# Designing a nanobody against ASPIC/UnbV domain-containing protein

The target is ASPIC/UnbV domain-containing protein from *Geodia barretti*; the sequence used may be one domain of it.

Target sequence: MGPVFVWMNGGGENHWVTLVLKGRMGVDGTGSNADAVGARVHLNAGGRTQVQEVRAGSSYLSMDSIALEFGIGTAVMVDEIEVRWPSGRIQVIEDVPADQVVAIEEPGS

Starting nanobody: QVQLQESGGGLVQAGGSLRLSCAASGSSSNFDIMGWYRQAPGKQREFVAISIGGGIKLAGSVKGRFTISRDNAKNTVYLQMNSLEPEDTAVYYCNVPQGIKSYWGQGTQVTVSA

Computed backbone of the complex, before any changes:
Amino acid sequence: MGPVFVWMNGGGENHWVTLVLKGRMGVDGTGSNADAVGARVHLNAGGRTQVQEVRAGSSYLSMDSIALEFGIGTAVMVDEIEVRWPSGRIQVIEDVPADQVVAIEEPGS
Amino acid sequence: QVQLQESGGGLVQAGGSLRLSCAASGSSSNFDIMGWYRQAPGKQREFVAISIGGGIKLAGSVKGRFTISRDNAKNTVYLQMNSLEPEDTAVYYCNVPQGIKSYWGQGTQVTVSA
Repeated sequence: MGPVFVWMNGGGENHWVTLVLKGRMGVDGTGSNADAVGARVHLNAGGRTQVQEVRAGSSYLSMDSIALEFGIGTAVMVDEIEVRWPSGRIQVIEDVPADQVVAIEEPGS
Repeated sequence: QVQLQESGGGLVQAGGSLRLSCAASGSSSNFDIMGWYRQAPGKQREFVAISIGGGIKLAGSVKGRFTISRDNAKNTVYLQMNSLEPEDTAVYYCNVPQGIKSYWGQGTQVTVSA
């Protein structure tokens, strides 16, 4: 664990998390495609669940299209992220602090 | 294991420039996500910039003044900081995200004097 994060209540500012999904094809040549096209993400924060899907096309040529951006309102933590990989694998990540970029690699084997 | 080596911090007058570098090495040869956060005394750590594959993201407070670039052959990310302001004074940390586990450098101090 790196340096300790000290989170201070931001007085009404909206919080965010950005997810970058990496399929195993870009790591070891197996599993989901490297850019995770077709992955479906269910994100639970602040009592709400949001769903986004990684889509193909020209949108992968810019920053906004190679990452899933979630606004989470006044929540300072994401309670749960469920990734449904194109390979069929299901991955769950819990208790992720807000206001950061999170890289999510498809699990191996 | 990932090891991060930061350099380029220092003291500079307002309006000046600095270039930070962070070289990554270790058990992975794929460092396609590298970035920078900063922490000023008494404040929480905040996002500054990140390079993701061929794209970048910058915090709103530094857009137009900072740029991020990378040298993939050296697994090195650079933060070019121009038009520095006293409010940019902080310890700048290199970051390689990996799930909820992130790798962090030891930090490099940037001090901007009026």

Nothing here was measured in a laboratory: the structures are computed, and each effect on affinity was called from how a structure prediction model scored the interface.

## Trial 1: G54E

Glycine 54 sits in CDR2, the second of the nanobody's three binding loops (residues are numbered sequentially along each chain). Replacing it with glutamate is expected to leave affinity about the same. The glycine had no steady contact with the target, and E54 only grazed the target's Y60 and L61, although the predicted pose shifted. The new negative charge probably changed little because it found no positively charged partner. The starting design remained the working design.

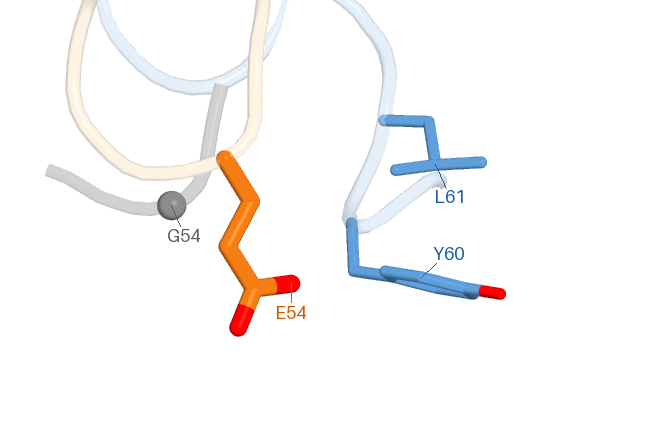
Close-up of G54E, with the old side chain in gray, the new one in orange and target residues Y60 and L61 in blue. The close-ups each come from a single predicted structure, whose polar contacts are dashed; the discussion ignores those that don't recur across predictions.

## Trial 2: I33V

Residue 33 lies in CDR1, and here isoleucine gave way to valine, a similar side chain that is one carbon shorter. No real change in affinity is expected. I33 had rested against the target's V20, and V33 did the same. The pose moved somewhat, and the binder's P97 gained a contact with the target's A103. Both side chains are greasy and close in size, which likely explains the near-tie. The substitution was not carried forward.

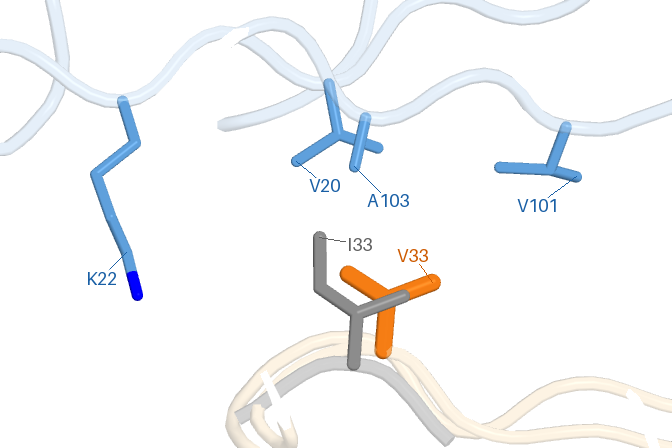
Close-up of I33V, with target residues V20, K22, V101 and A103.

## Trial 3: G55V

Next to G54 in CDR2 is another glycine, G55, which was replaced by valine. This substitution is expected to enhance affinity. G55 had no steady target contact, whereas V55 nestled against the target's L61, S62, M63 and I66 in a shifted pose. A plausible reason is that a compact, greasy side chain suits a patch made mostly of greasy residues, where glycine had no side chain to offer. G55V entered the working design.

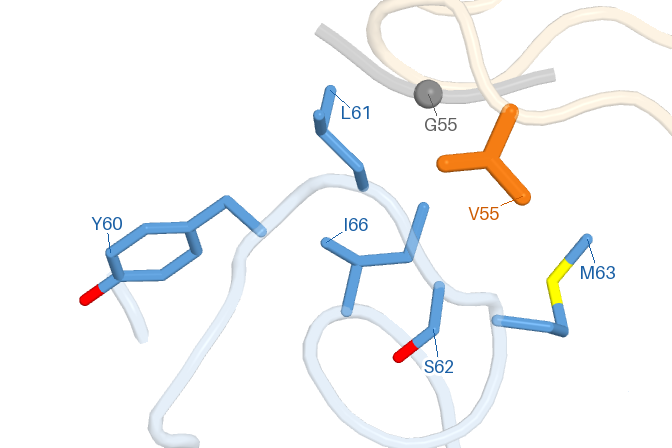
Close-up of G55V, with target residues Y60, L61, S62, M63 and I66.

## Trial 4: I52L

I52, also in CDR2, was exchanged for leucine, which has the same number of carbons but branches at a different point. The substitution is expected to reduce affinity. Yet the listed contacts were the same before and after: both side chains packed against the target's V20, M63 and I66. The contacts therefore don't explain the loss. The different branching may fit less well, but that is only a guess. I52 stayed.

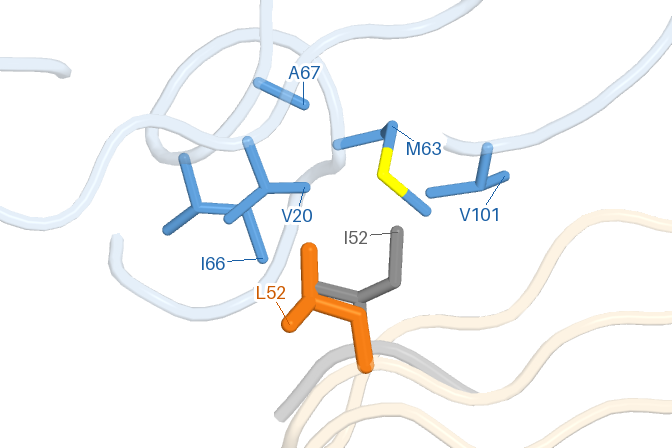
Close-up of I52L, with target residues V20, M63, I66, A67 and V101.

## Trial 5: I52D

The same position was then given aspartate, which is shorter and negatively charged. Affinity is expected to fall sharply. D52 kept none of isoleucine's steady contacts with V20, M63 and I66; the pose shifted, and the neighboring V55 lost its hold on M63. Placing a charge among greasy target residues, with no opposite charge to pair with, is the likely cause. The working design kept I52.

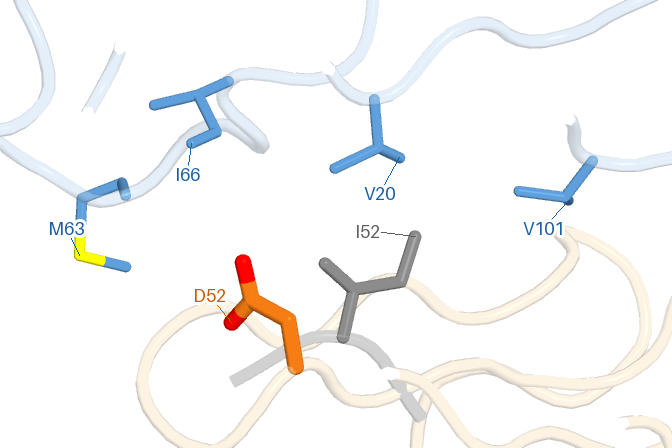
Close-up of I52D, with target residues V20, M63, I66 and V101.

## Trial 6: V55R

Attention returned to position 55 in CDR2, where valine was replaced by arginine, a long, positively charged residue. This is expected to reduce affinity. R55 did form a salt bridge with the target's E69, but the valine's contacts with L61, S62, M63 and I66 disappeared. The pose also shifted, and I52 swapped its contacts with M63 and I66 for one with V101. The new charge pair apparently did not repay the lost greasy packing. V55 was retained.

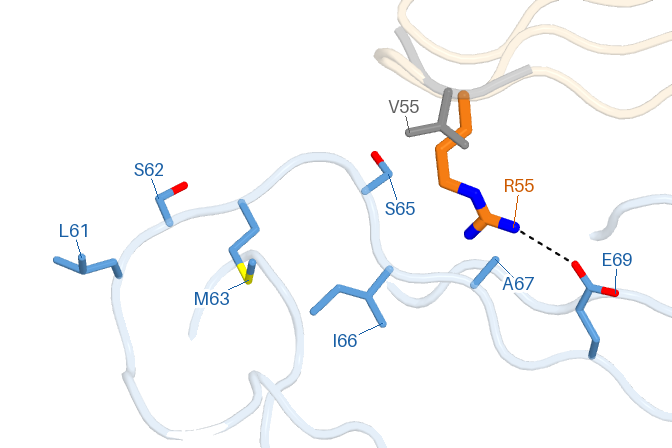
Close-up of V55R, with target residues L61, S62, M63, S65, I66, A67 and E69.

## Trial 7: P97I

P97 belongs to CDR3, the third binding loop, and was replaced by isoleucine. A large drop in affinity is expected. The proline had only brushed the target's V101 and A103, while I97 packed properly against V101. That local gain came with a shifted pose and the loss of the backbone-to-backbone hydrogen bond between the binder's G99 and the target's A103. Perhaps the bulkier side chain disturbed how the loop sat against the target. The proline was kept.

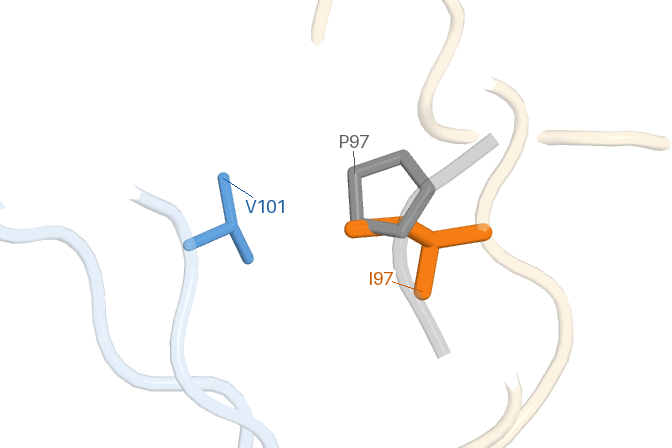
Close-up of P97I, with the old binder laid onto the new pose and target residue V101.

## Trial 8: K57H/G99L

Two substitutions were made together: K57 in CDR2 became histidine, and G99 in CDR3 became leucine. The pair is expected to reduce affinity strongly. K57 had packed against the target's W16 and formed a salt bridge with E69; H57 merely skimmed E69. L99 kept the backbone hydrogen bond with A103 and added packing on I93, while V55 lost its contact with L61. Losing lysine's dependable positive charge beside E69 may have contributed, but the trial cannot divide the blame. Neither change was carried forward.

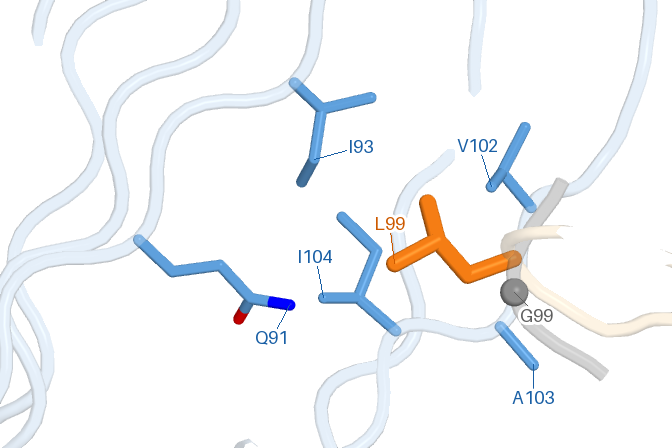
Close-up of G99L, with target residues Q91, I93, V102, A103 and I104.

## Trial 9: G99N

Position 99 in CDR3 was tested again, this time alone and with asparagine, a small polar residue. It is expected to enhance affinity. The backbone hydrogen bond with the target's A103 remained, and the new side chain added a hydrogen bond to the backbone of E105 as well as packing against that residue. Next door, the binder's I100 gained its own backbone hydrogen bond with A103 and a contact with I104. Asparagine probably helped by offering polar groups that glycine lacks. The working design now carried N99.

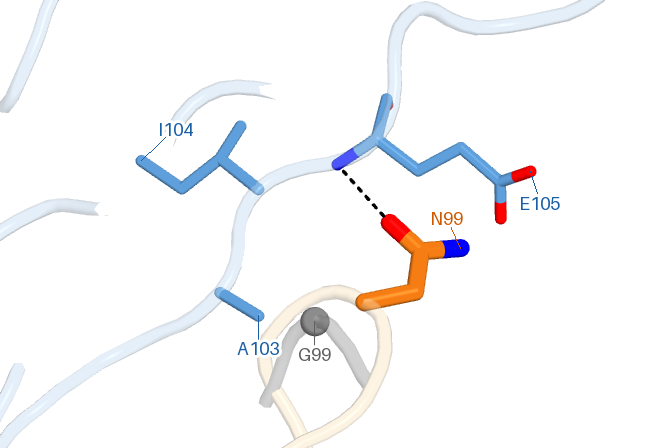
Close-up of G99N, with target residues A103, I104 and E105.

## Trial 10: D32E/P97Y

This trial paired a substitution in CDR1, aspartate 32 to the longer glutamate, with one in CDR3, proline 97 to tyrosine. Together they are expected to weaken binding severely. On paper the new contacts looked generous. E32 kept the salt bridge with the target's K22 and packed on it too, while Y97 formed hydrogen bonds to Q100 and the backbone of V101 and packed on V101, V102 and A103. I33 also gained a contact with A103. However, the pose shifted, K57 left W16, and N99 lost its side-chain hydrogen bond to E105's backbone. Tyrosine's bulk may have displaced the loop, though the two effects cannot be separated. Both original residues stayed.

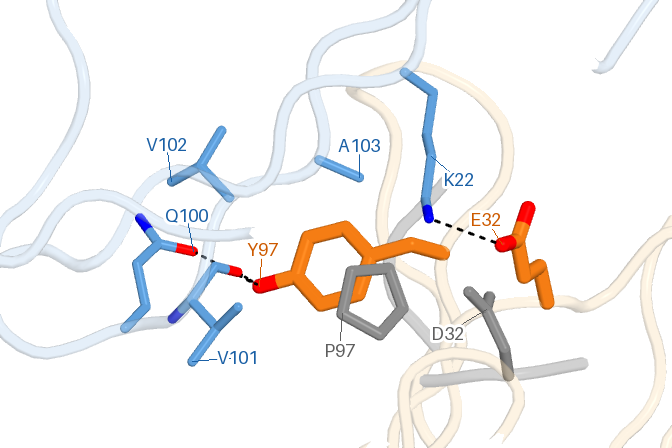
Close-up of P97Y and D32E, with target residues K22, Q100, V101, V102 and A103.

## Trial 11: V55M/N99G

Here V55 in CDR2 became methionine, and N99 in CDR3 went back to glycine. The combination is expected to reduce affinity. M55 kept only M63 out of the valine's four partners. G99 retained the backbone hydrogen bond with A103 but lost the side-chain contacts with E105, and I100 lost its hydrogen bond with A103 and its packing on I104. The pose shifted, and I52 came away from M63. Methionine's longer, more flexible chain may suit the patch less well than valine, but the reversal at 99 clouds that reading. The working design was unchanged.

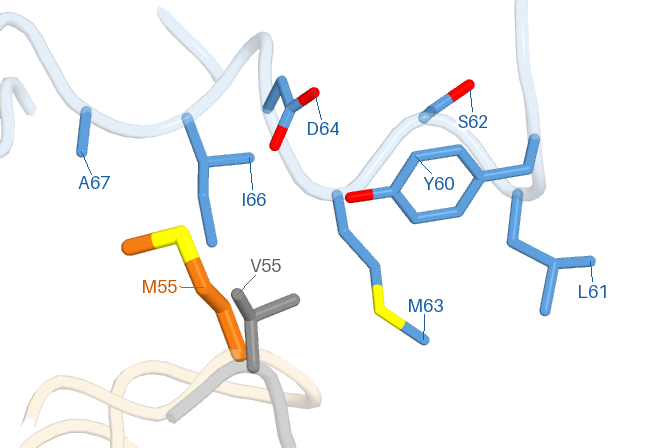
Close-up of V55M, with target residues Y60, L61, S62, M63, D64, I66 and A67.

## Trial 12: L58Y/N99G

The glycine reversal at position 99 appeared again, now beside L58Y in CDR2. Affinity is expected to stay about the same. Neither L58 nor Y58 had a steady target contact. At 99, the losses were familiar: the side-chain contacts with E105 went, as did I100's hydrogen bond with A103 and packing on I104. Why those losses did not lower the prediction is not visible in the contacts, and crediting Y58 with compensation would be speculation. L58 and N99 were both kept.

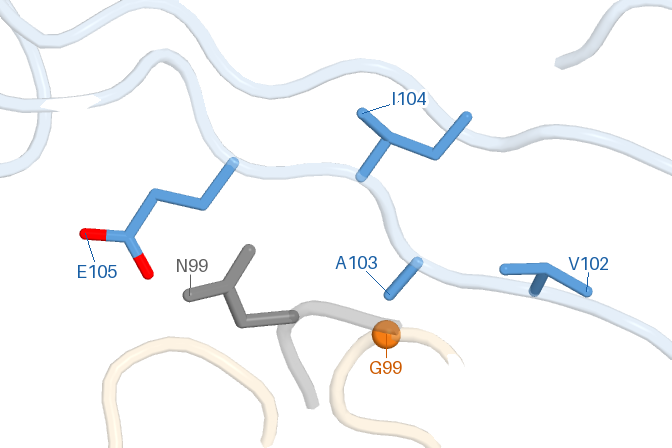
Close-up of N99G, with target residues V102, A103, I104 and E105.

## Trial 13: I50P

I50, at the start of the CDR2 region, was replaced by proline. The expected result is a large loss of affinity. I50 had packed against the target's V101, and P50 made no steady contact. The pose shifted and K57 lost W16, even as N30 gained a hydrogen bond to K22 and P97 packed on V101. Proline is smaller and stiffens the backbone, so it probably could neither fill isoleucine's place nor leave the loop undisturbed. I50 stayed.

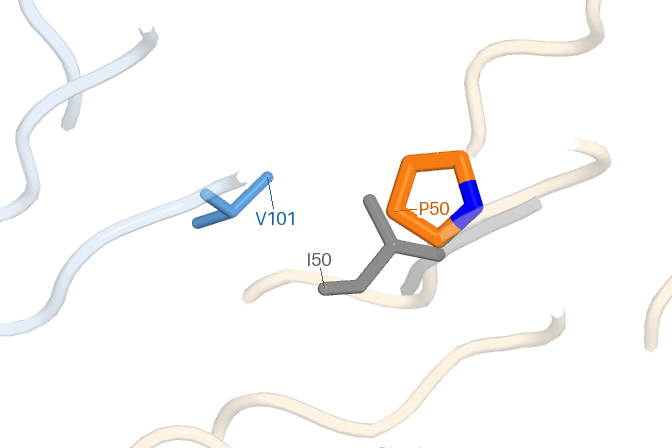
Close-up of I50P, with target residue V101.

## Trial 14: V55R

Arginine was tried at position 55 once more, now with N99 present in the working design. Again it is expected to reduce affinity. This time R55 held on to L61 and I66 but lost S62 and M63, formed no salt bridge, and K57 lost its packing on W16. As before, a long charged side chain seems a poorer match than valine for this largely greasy patch. Valine was kept.

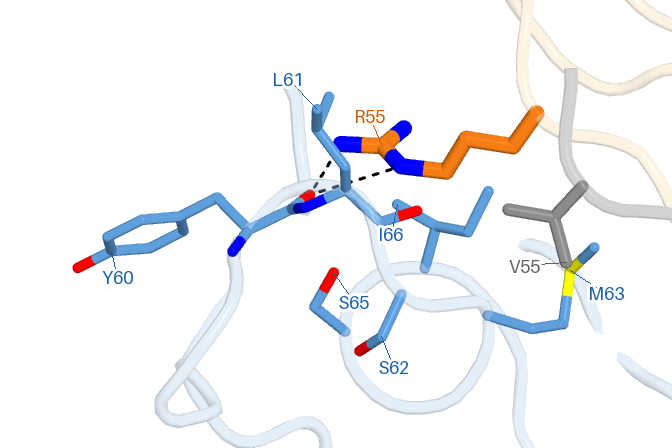
Close-up of V55R, with target residues Y60, L61, S62, M63, S65 and I66.

## Trial 15: N30D/Q98R

Two loops changed at once: N30 in CDR1 became aspartate, and Q98 in CDR3 became arginine. The pair is expected to enhance affinity. N30 had no steady contact, whereas D30 formed a salt bridge with the target's K22. Q98 had only skimmed A103, and R98 lightly touched A103 and E105. Opposite charges meeting at K22 offer the clearest explanation, but arginine's share remains unknown because the substitutions were not tested apart. Both joined the working design.

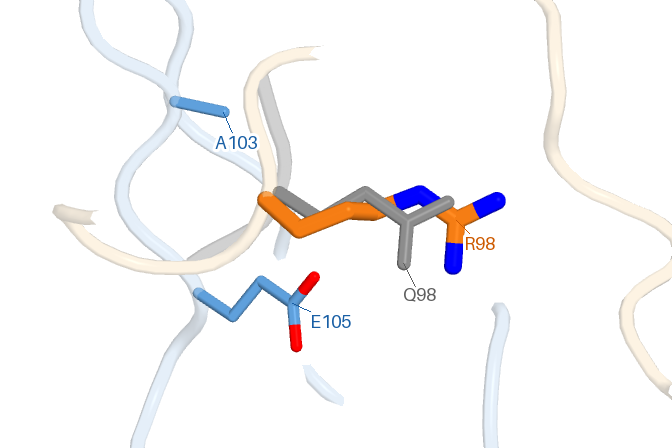
Close-up of Q98R, with target residues A103 and E105.

## Trial 16: N99G

Finally, N99 in CDR3 was returned to glycine with no other change. This is expected to reduce affinity. The backbone hydrogen bond with the target's A103 survived, but the side-chain hydrogen bond to E105's backbone and the packing on E105 were lost, along with I100's backbone hydrogen bond to A103 and contact with I104. Glycine has no side chain to replace what asparagine supplied, which fits the predicted loss. N99 stayed.

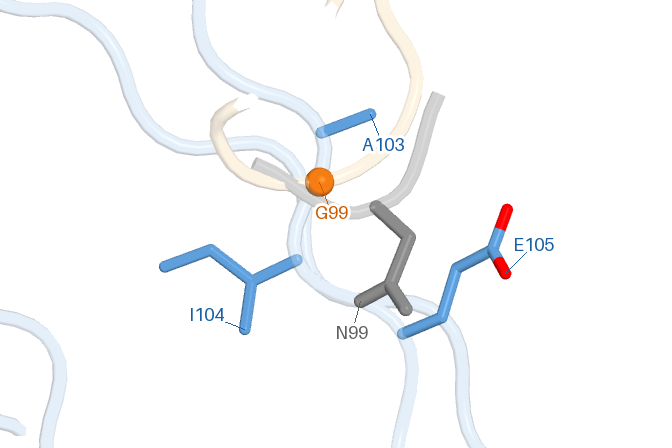
Close-up of N99G, with target residues A103, I104 and E105.

## The final design

The best design is therefore the one from trial 15, carrying N30D, G55V, Q98R and G99N. It is predicted to bind far more strongly than the starting nanobody, and its interface was modelled with confidence.

Final nanobody: QVQLQESGGGLVQAGGSLRLSCAASGSSSDFDIMGWYRQAPGKQREFVAISIGGVIKLAGSVKGRFTISRDNAKNTVYLQMNSLEPEDTAVYYCNVPRNIKSYWGQGTQVTVSA

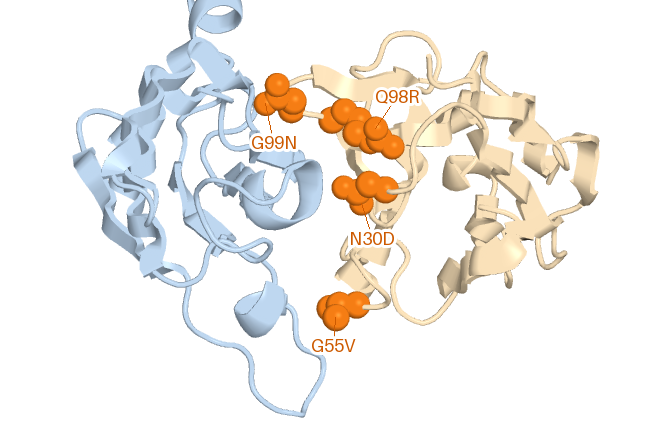
The whole final complex, with the target in pale blue, the binder in pale orange and the side chains that differ from the start as orange spheres.

## What this target wants from a binder

The predictions favor a greasy CDR2 facing the target's V20, L61, M63, I66 and V101. Position 55 is best served by valine: glycine leaves the patch empty, and arginine was predicted to be worse in both attempts. Methionine also looked poorer, but only alongside another change. Position 52 favors isoleucine; even leucine was marked down, and aspartate far more so. Position 50 also favors isoleucine, and proline should be avoided there. At position 33, isoleucine and valine appear interchangeable.

Around that core, charge should be matched. The target's K22 calls for acidic residues in CDR1, where D30 and D32 both reach it, though D30's benefit was seen only together with Q98R. The target's E69 favors a positive residue such as K57, which also packs on W16; histidine fared badly there, but only in a paired trial.

In CDR3, position 99 favors a small polar side chain. Asparagine beat glycine when tested alone in both directions, though the paired trial with L58Y blurred the difference. Position 97 is best left as proline: isoleucine alone, and tyrosine in a pair, were both predicted to be much worse despite gaining contacts of their own. The broader lesson is that a new contact helps only if the surrounding ones survive it.